Interviewer: The starting design is a 94-residue minibinder against a helix-turn-helix transcriptional regulator from Gaiella sp.

Target: MTSLLAEILEGEPLTERETEILEGVAEGETAVQTGRRLYLSSETVKGYRKRVIAKLGARNAPHAVAVAIRRGLLPLSPSGMHRPIPVQIRAHAGRAERSR

Starting design: SSLSPKELVKLLLDAVDERDYASLSPEARKQVNSAVKALKKADEKSMEAALWRVFDMLVANFVPNDDDDDDDNPSAQRLTVAFRQAVELYRKSQ

Computed backbone of the complex, before any changes:
Amino acid sequence: MTSLLAEILEGEPLTERETEILEGVAEGETAVQTGRRLYLSSETVKGYRKRVIAKLGARNAPHAVAVAIRRGLLPLSPSGMHRPIPVQIRAHAGRAERSR
Amino acid sequence: SSLSPKELVKLLLDAVDERDYASLSPEARKQVNSAVKALKKADEKSMEAALWRVFDMLVANFVPNDDDDDDDNPSAQRLTVAFRQAVELYRKSQ
């Protein structure tokens, strides 16, 4: 849970890019999806996620979202399309129909 | 008007796949049920803390502390979205 990275980074403010990464987690995006939106590799997105988790003292990316919301660092549903949508995004849902 | 504790519980638990919930150890299930009970009993001053506790318990049991596996757990993704929404609805009612 607590790592050396967390000991070093905890309490540091999120950068603009880190906030953009965290928005992707809050939207239920995979690292690949966030990377497509931000023009980053999924590996780079995962690296940013580790930094965000460490800065917020969170256990994982979903927990980082919760911490950020509690601290007012992440807006709640800004004018959005962020309704309670069953997130049943499976990698193969649309591709199963096209696998033939 | 304010959201009922039962509505908040439903919002969070509906995010969890039946299969994932069934896979909880007896100890994990007891912890989740205790947090849910506290949320159902929460009053205005304790509601948000109880909501956080339910989310914490669910995430701890469905999201491994491995950075690479979050993407393959739809319950974790749905829980994150549902939690953000639950907090929004609660705070708007304040």
């Amino acid at each position: 849970m607590t790592s050396l990275l967390a000991e070093i980074l905890e309490g540091e403010p999120l950068t603009e890019r880190e906030t953009e990464i965290l928005e992707g987690v809050a939207e239920g995006e995979t690292a690949v999806q966030t990377g497509r939106r931000l023009y980053l590799s999924s590996e780079t997105v995962k690296g940013y996620r580790k930094r965000v988790i460490a800065k917020l003292g969170a256990r994982n990316a979903p927990h980082a979202v919760a911490v950020a919301i509690r601290r007012g660092l992440l807006p709640l549903s800004p004018s959005g399309m962020h309704r309670p949508i069953p997130v049943q995004i499976r990698a193969h849902a649309g591709r199963a129909e096209r696998s033939r | 008007s304010s959201l009922s504790p039962k509505e908040l519980v439903k919002l969070l638990l509906d995010a969890v796949d039946e299969r994932d919930y069934a896979s909880l150890s007896p100890e994990a299930r007891k912890q989740v049920n205790s947090a849910v009970k506290a949320l159902k009993k929460a009053d205005e001053k304790s509601m948000e803390a109880a909501l956080w506790r339910v989310f914490d318990m669910l995430v701890a049991n469905f999201v491994p502390n491995d950075d690479d596996d979050d993407d393959d757990n739809p319950s974790a993704q749905r829980l994150t979205v549902a939690f953000r929404q639950a907090v929004e609805l609660y705070r708007k009612s304040q």

How does it sit?

Designer: Every structure and outcome here is computed, not measured. Binder helix 4 lays W52, F55 and V59 on a patch around target P62 and A66. Helix 5 meets the target from T80 to R91, reaching target E27, V65, I69 and L76. From the loop between them, binder V63 touches target N60 and P62, and binder D71 pairs with target R49.

Interviewer: The first step is V81→A, where the valine rests against target E27. Would it outcompete the starting design?

Designer: No, it is predicted to lose by a wide margin, and no reliable pose emerges. This arrangement may depend on the valine's bulk.

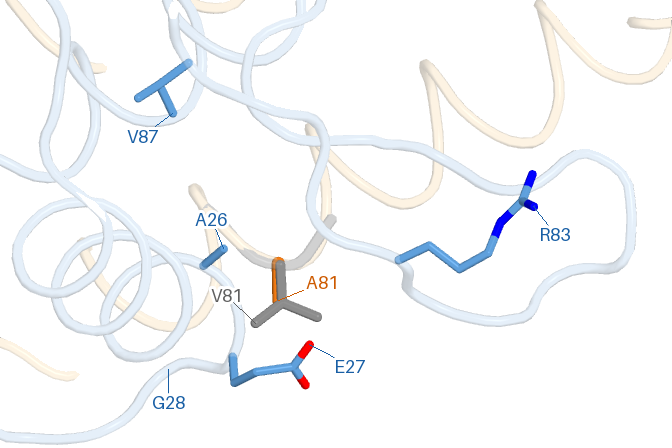
V81→A near target A26, E27 and G28, with the old side chain gray, the new one orange and target residues blue. These views use one predicted model apiece and draw its polar contacts as dashes; a bond that most other predictions lack is treated as absent in the text.

Interviewer: Next come Q77→N and R84→Y. Q77 grazes target G28 and T30, while R84 forms salt bridges with target E23 and E27 and touches A26, I69, L76 and the P75 backbone. If built, would this be expected to bind better?

Designer: Probably not; it would fall short. N77 grazes only target G28. Y84 keeps the packing and backbone hydrogen bond but loses both salt bridges, a possible cause, though two replacements share the result.

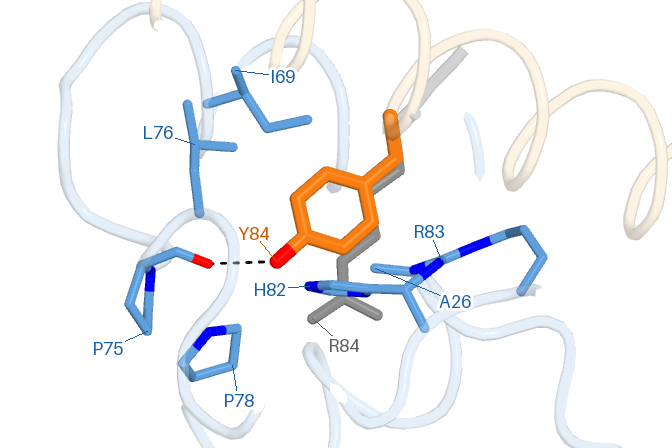
R84→Y near target A26, I69, P75 and L76, with the old binder laid onto the new pose.

Interviewer: D56→I replaces an acid that forms a salt bridge to target R59, and R78→E changes a residue with no steady contact. Is that predicted to strengthen binding?

Designer: No, it is expected to weaken it greatly, leaving no dependable pose. Losing the acid at 56 could matter, but so could reversing the charge at 78.

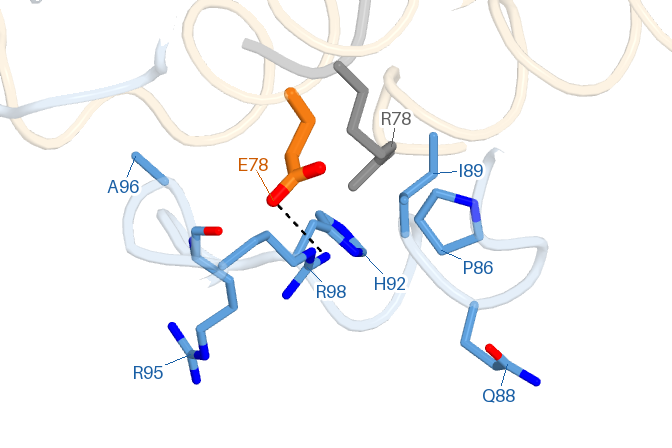
R78→E with target residues including H92, R95 and R98.

Interviewer: Now W52→I with D56→E. The tryptophan lies against target A66, V67 and R70, and the aspartate pairs with target R59. Would this outcompete the starting design?

Designer: Yes, plausibly by a lot, so it becomes the working design. I52 touches only target R70, and E56 forms its salt bridge there too. The pose shifts: binder F83 gains target V65, while binder R84 packs against target E27 and gives up E23, I69 and P75. Perhaps a smaller hydrophobe and a longer acid let the helices settle better, but neither can be credited alone.

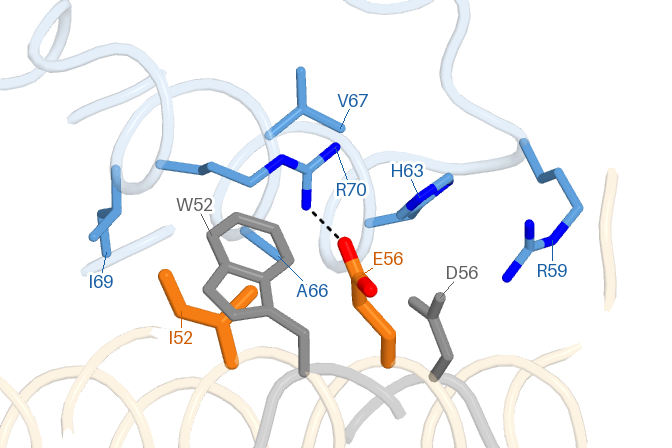
W52→I and D56→E near target R59, A66, V67 and R70.

Interviewer: What of D14→A and V63→L? D14 has no stable contact, and V63 sits on target N60 and P62. Would that variant beat the working design?

Designer: Probably not; it is predicted to bind less well. A14 stays out of contact, and L63 keeps only target P62. Binder R84 gains a hydrogen bond to the target A26 backbone, but binder V59 loses target P62 and binder D71 loses target R49. Leucine may be too long for this spot.

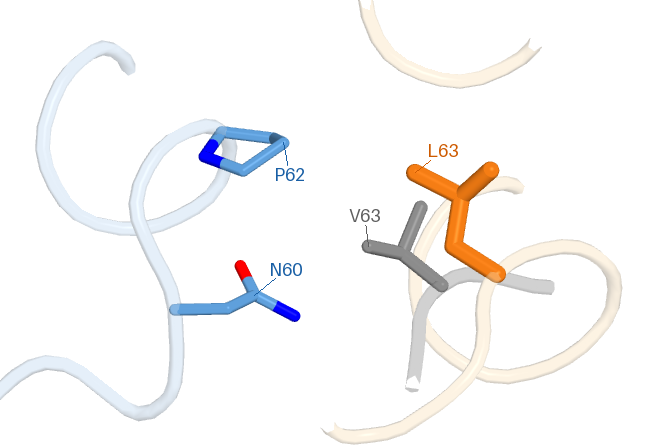
V63→L beside target N60 and P62.

Interviewer: V59→Y replaces another side chain resting on target P62. Is stronger binding predicted?

Designer: No, the modelled binding is much weaker, with no convincing pose. I infer that a large ring doesn't fit where valine meets the proline.

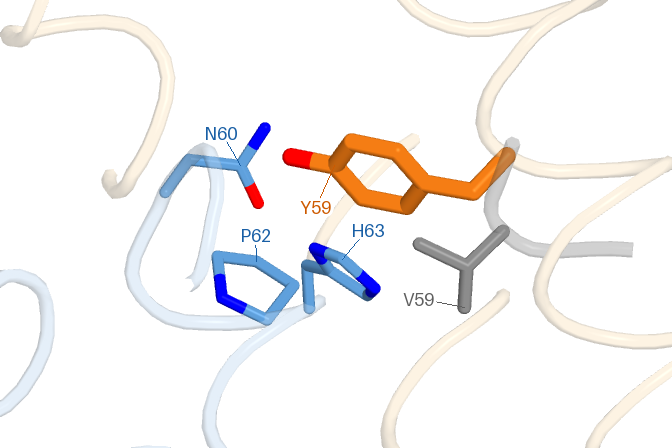
V59→Y near target N60, P62 and H63.

Interviewer: Take I52→K and F55→Y. I52 leans on target R70, and F55 covers target P62 and A66. Would the pair outcompete the working design?

Designer: No, it would plausibly lose heavily, and the pose becomes uncertain. Lysine puts a positive charge near an arginine, and tyrosine brings a hydroxyl to a nonpolar patch. Either could hurt.

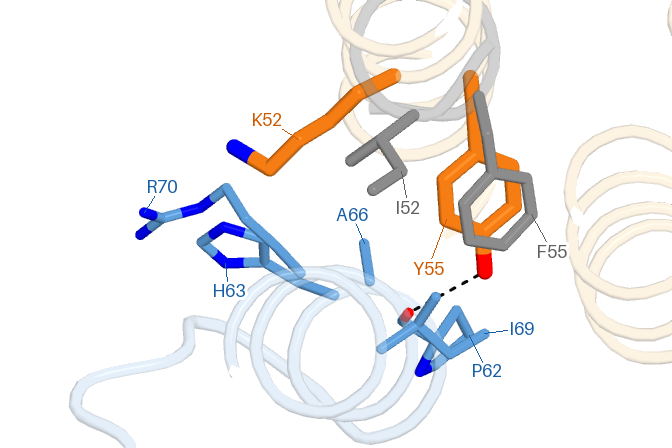
F55→Y and I52→K near target P62, A66 and R70.

Interviewer: Now Q77→N by itself, where the glutamine brushes target G28, E29 and T30. If built, would it be expected to bind better?

Designer: Most likely, yes, and it joins the working design. The pose shifts and N77 packs against target G28. Glycine has no side chain, so the shorter amide may nestle close to that loop.

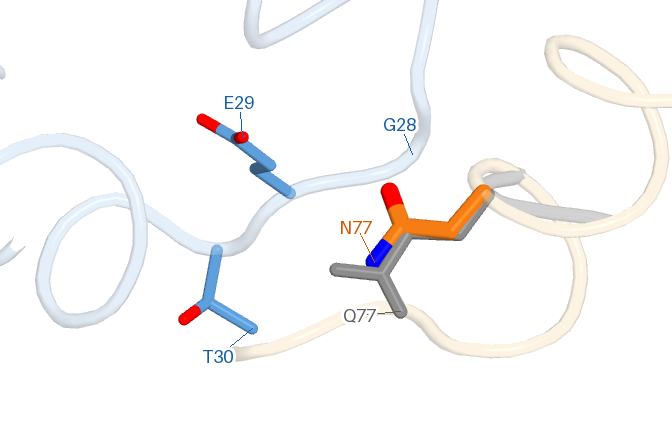
Q77→N beside target G28, E29 and T30.

Interviewer: Next are D67→S, at a loop position without steady contact, and E88→S, where the glutamate lies on target L76. Are they predicted to strengthen binding?

Designer: No, they are expected to weaken it. S67 makes no lasting contact, and S88 hardly reaches the leucine. Glutamate's carbon chain may provide useful packing, although the loop change could also contribute.

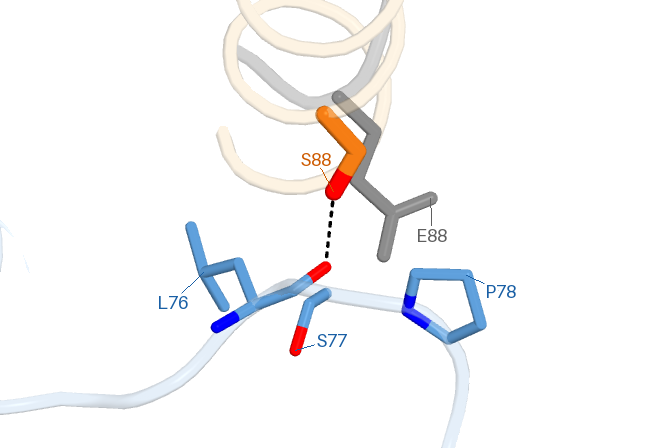
E88→S near target L76, S77 and P78.

Interviewer: Consider V81→A with R84→Y. V81 now only skims target A26, E27 and G28. R84 packs against target A26, E27 and L76, with a salt bridge to E27. Would this outcompete the working design?

Designer: Plausibly not; they look evenly matched, so neither replacement is kept. A81 skims the same residues. Y84 trades the salt bridge for target I69, L74 and a hydrogen bond to the P75 backbone. Binder R91 gains target L76, while binder V63 loses target P62. Gains and losses may cancel.

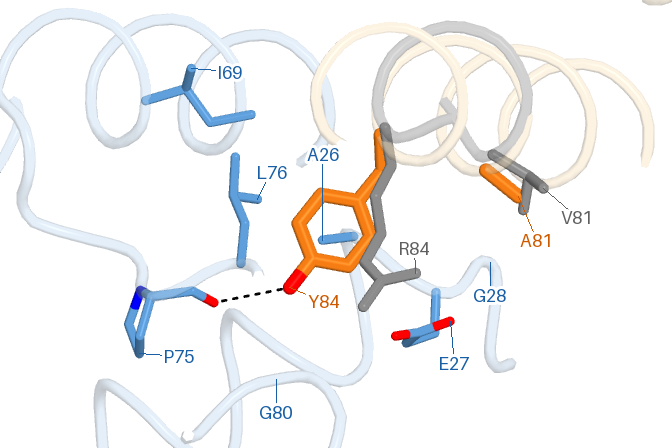
R84→Y and V81→A near target A26, E27, I69 and L76.

Interviewer: In S23→G and D71→A, neither original residue holds a steady contact at this stage. Would the variant come out ahead?

Designer: Probably not; it would trail the working design. G23 stays out of contact and A71 just grazes target R49. The contacts don't explain it, though glycine can loosen a helix, and an acid may suit that basic neighbourhood.

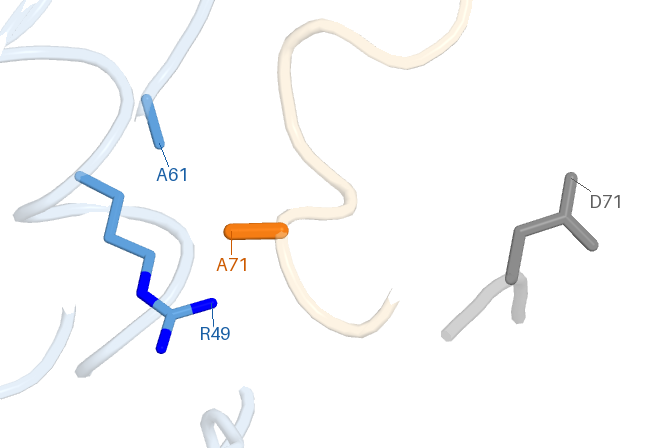
D71→A near target R49 and A61, with the old binder laid onto the new pose.

Interviewer: Then D72→E with R84→Y. D72 brushes target T30, and R84 still has its packing and its salt bridge to target E27. Is that expected to help binding?

Designer: No, it probably hurts. E72 loses its light contact. Y84 reaches target I69 and the P75 backbone but drops L76, which binder R91 picks up. The lost salt bridge is again a suspect, without being isolated.

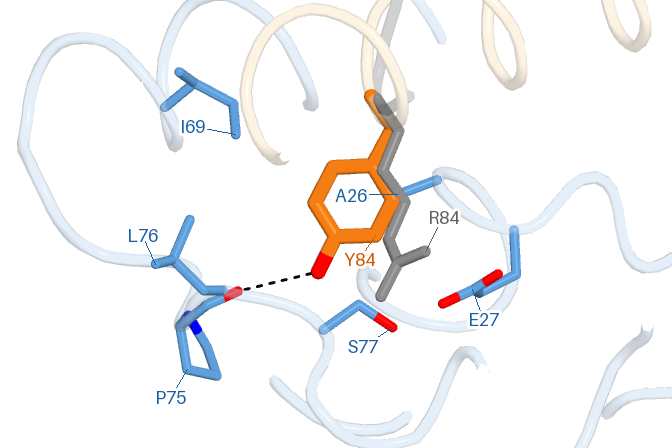
R84→Y near target E27, I69, P75 and L76, with the old binder laid onto the new pose.

Interviewer: How about A60→V and F83→Y? A60 scarcely meets target R59, while F83 lies across target V65, A66 and I69. Would they outcompete the working design?

Designer: No, they would plausibly lose by a long way. V60 packs against target R59 and H63, with a backbone hydrogen bond to R59. Y83 keeps target I69 and hydrogen-bonds to the target L76 backbone, but leaves V65 and A66. The pose shifts, and new contacts elsewhere apparently don't compensate for disturbing the hydrophobic centre. Either replacement could be responsible.

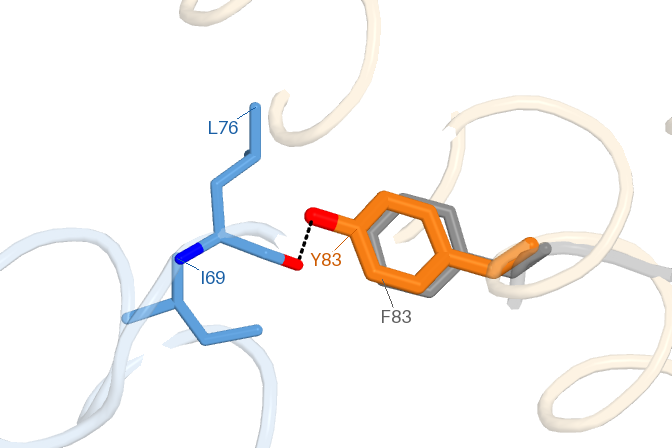
F83→Y near target I69 and L76, with the old binder laid onto the new pose.

Interviewer: Now F55→Y alone, at the ring covering target P62 and A66. If built, would it be expected to bind better?

Designer: Probably not; its predicted binding is weaker. Y55 retains both contacts and adds a hydrogen bond to the target P62 backbone, but the pose shifts. Accommodating the hydroxyl may cost more than that bond returns.

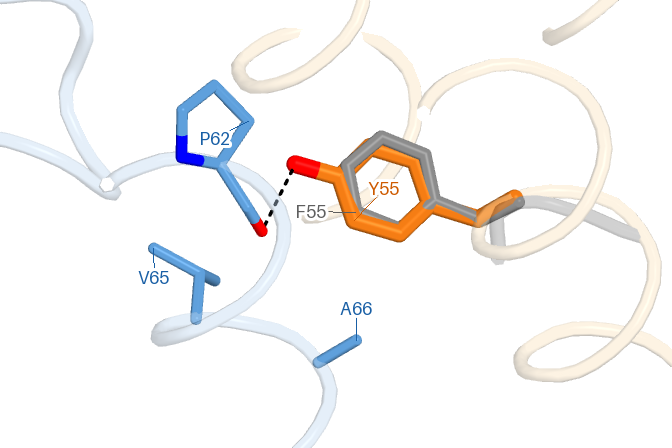
F55→Y near target P62, V65 and A66, with the old binder laid onto the new pose.

Interviewer: D70→P changes a loop residue that lightly touches target K46. Is it predicted to strengthen binding?

Designer: No, it is expected to weaken it. Binder P70 packs against target R49, but proline restricts the loop and removes a negative charge near two basic residues, which may outweigh that contact.

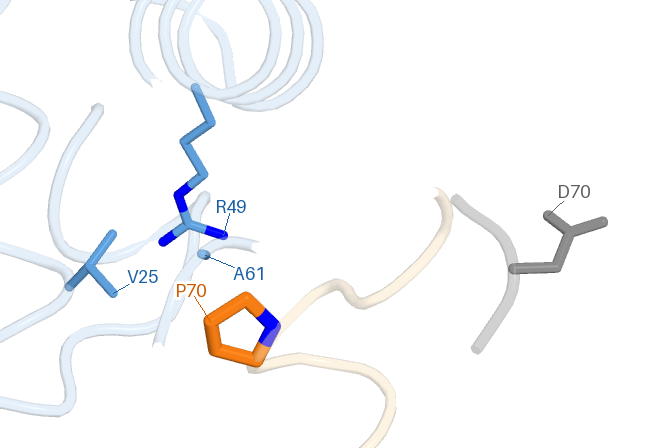
D70→P near target V25, R49 and A61, with the old binder laid onto the new pose.

Interviewer: E48→M alters a side chain that just reaches target I69. Would it outcompete the working design?

Designer: Plausibly not; they look level, and E48 stays. Methionine touches the isoleucine just as faintly, so the position seems too peripheral for a hydrophobe to pay.

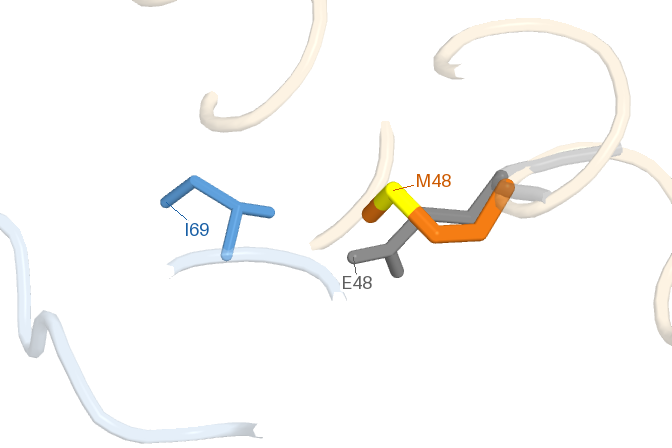
E48→M beside target I69.

Interviewer: L58→M is in helix 4, with no steady target contact. Would that variant be expected to bind better?

Designer: Probably not; it would fall behind. M58 makes no lasting contact either, yet the pose shifts and binder V63 loses target P62. The leucine may support the interface through the binder's own packing.

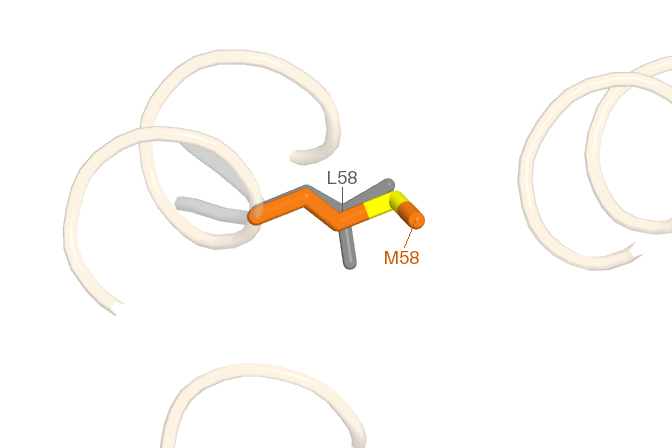
L58→M, with no target residue close enough to be drawn.

Interviewer: Next, A22→Q with V81→A. A22 has no stable contact, and V81 skims target A26, E27 and G28. Are they predicted to strengthen binding?

Designer: Yes, they are, and both enter the working design. Q22 stays out of contact, A81 skims the same residues, and binder T80 gains target V25. Alanine may let helix 5 approach more closely now that the pose has moved, unlike in the first step. A contribution from Q22 can't be excluded.

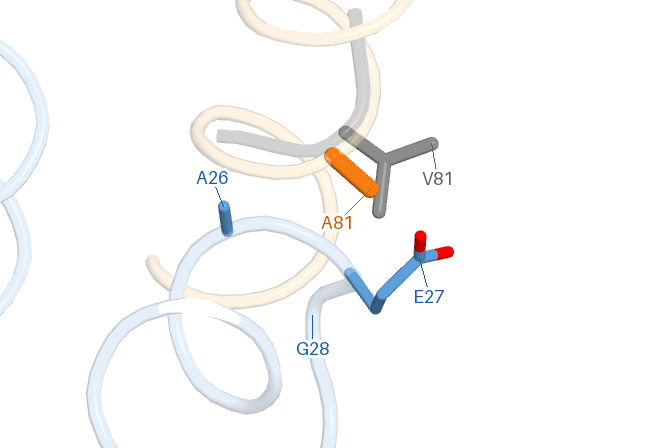
V81→A beside target A26, E27 and G28.

Interviewer: And E56→A? The glutamate now only brushes target H63, A66 and R70. Would that outcompete the working design?

Designer: No, it would plausibly lose by a large margin. A56 merely grazes target R59. Such light contacts don't account for the drop, but an acid near target R59 and R70 may supply attraction without a fixed salt bridge.

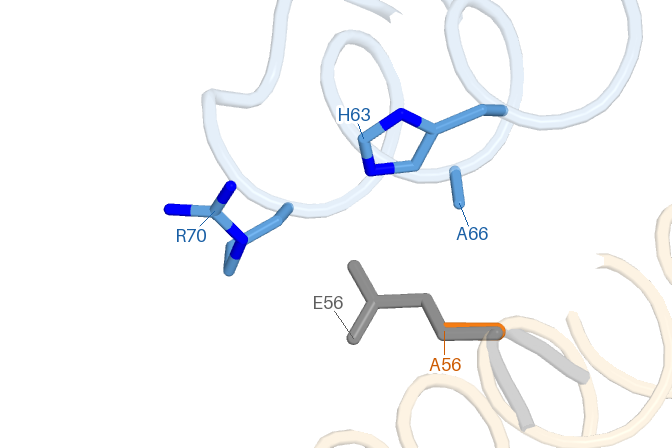
E56→A near target H63, A66 and R70.

Interviewer: Which design is best overall?

Designer: The one carrying A22→Q, W52→I, D56→E, Q77→N and V81→A. It is predicted to bind far better than the start, with a confidently modelled interface.

Final design: SSLSPKELVKLLLDAVDERDYQSLSPEARKQVNSAVKALKKADEKSMEAALIRVFEMLVANFVPNDDDDDDDNPSANRLTAAFRQAVELYRKSQ

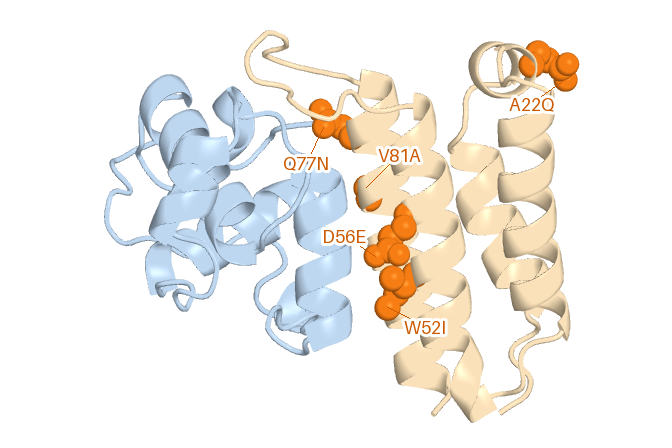
The final complex, with the target pale blue, the binder pale orange and side chains that differ from the start as orange spheres.

Interviewer: So what does this target want from a binder?

Designer: The predictions favor a closely fitted nonpolar centre. Binder F55, V59 and V63 gather around target P62, while binder F83 and V87 cover the stretch formed by target V65, A66, I69 and L76. Binder I52 rests on target R70. Near the target's V25 to G28, they favor compact binder side chains: N77, T80 and, in the shifted pose, A81.

Around that centre they favor complementary charges: an acid at binder 56, an acidic loop with D71 pairing with target K46, and binder R84 against target E27. Keeping binder L58 and the long side chain at 88 also looks preferable.

They argue against tyrosine at binder 55 or 59, and against removing the acid at 56 or putting proline at 70. On the weaker evidence of paired replacements, they also discourage lysine at 52, leucine at 63 and tyrosine at 83, even where a new hydrogen bond appears.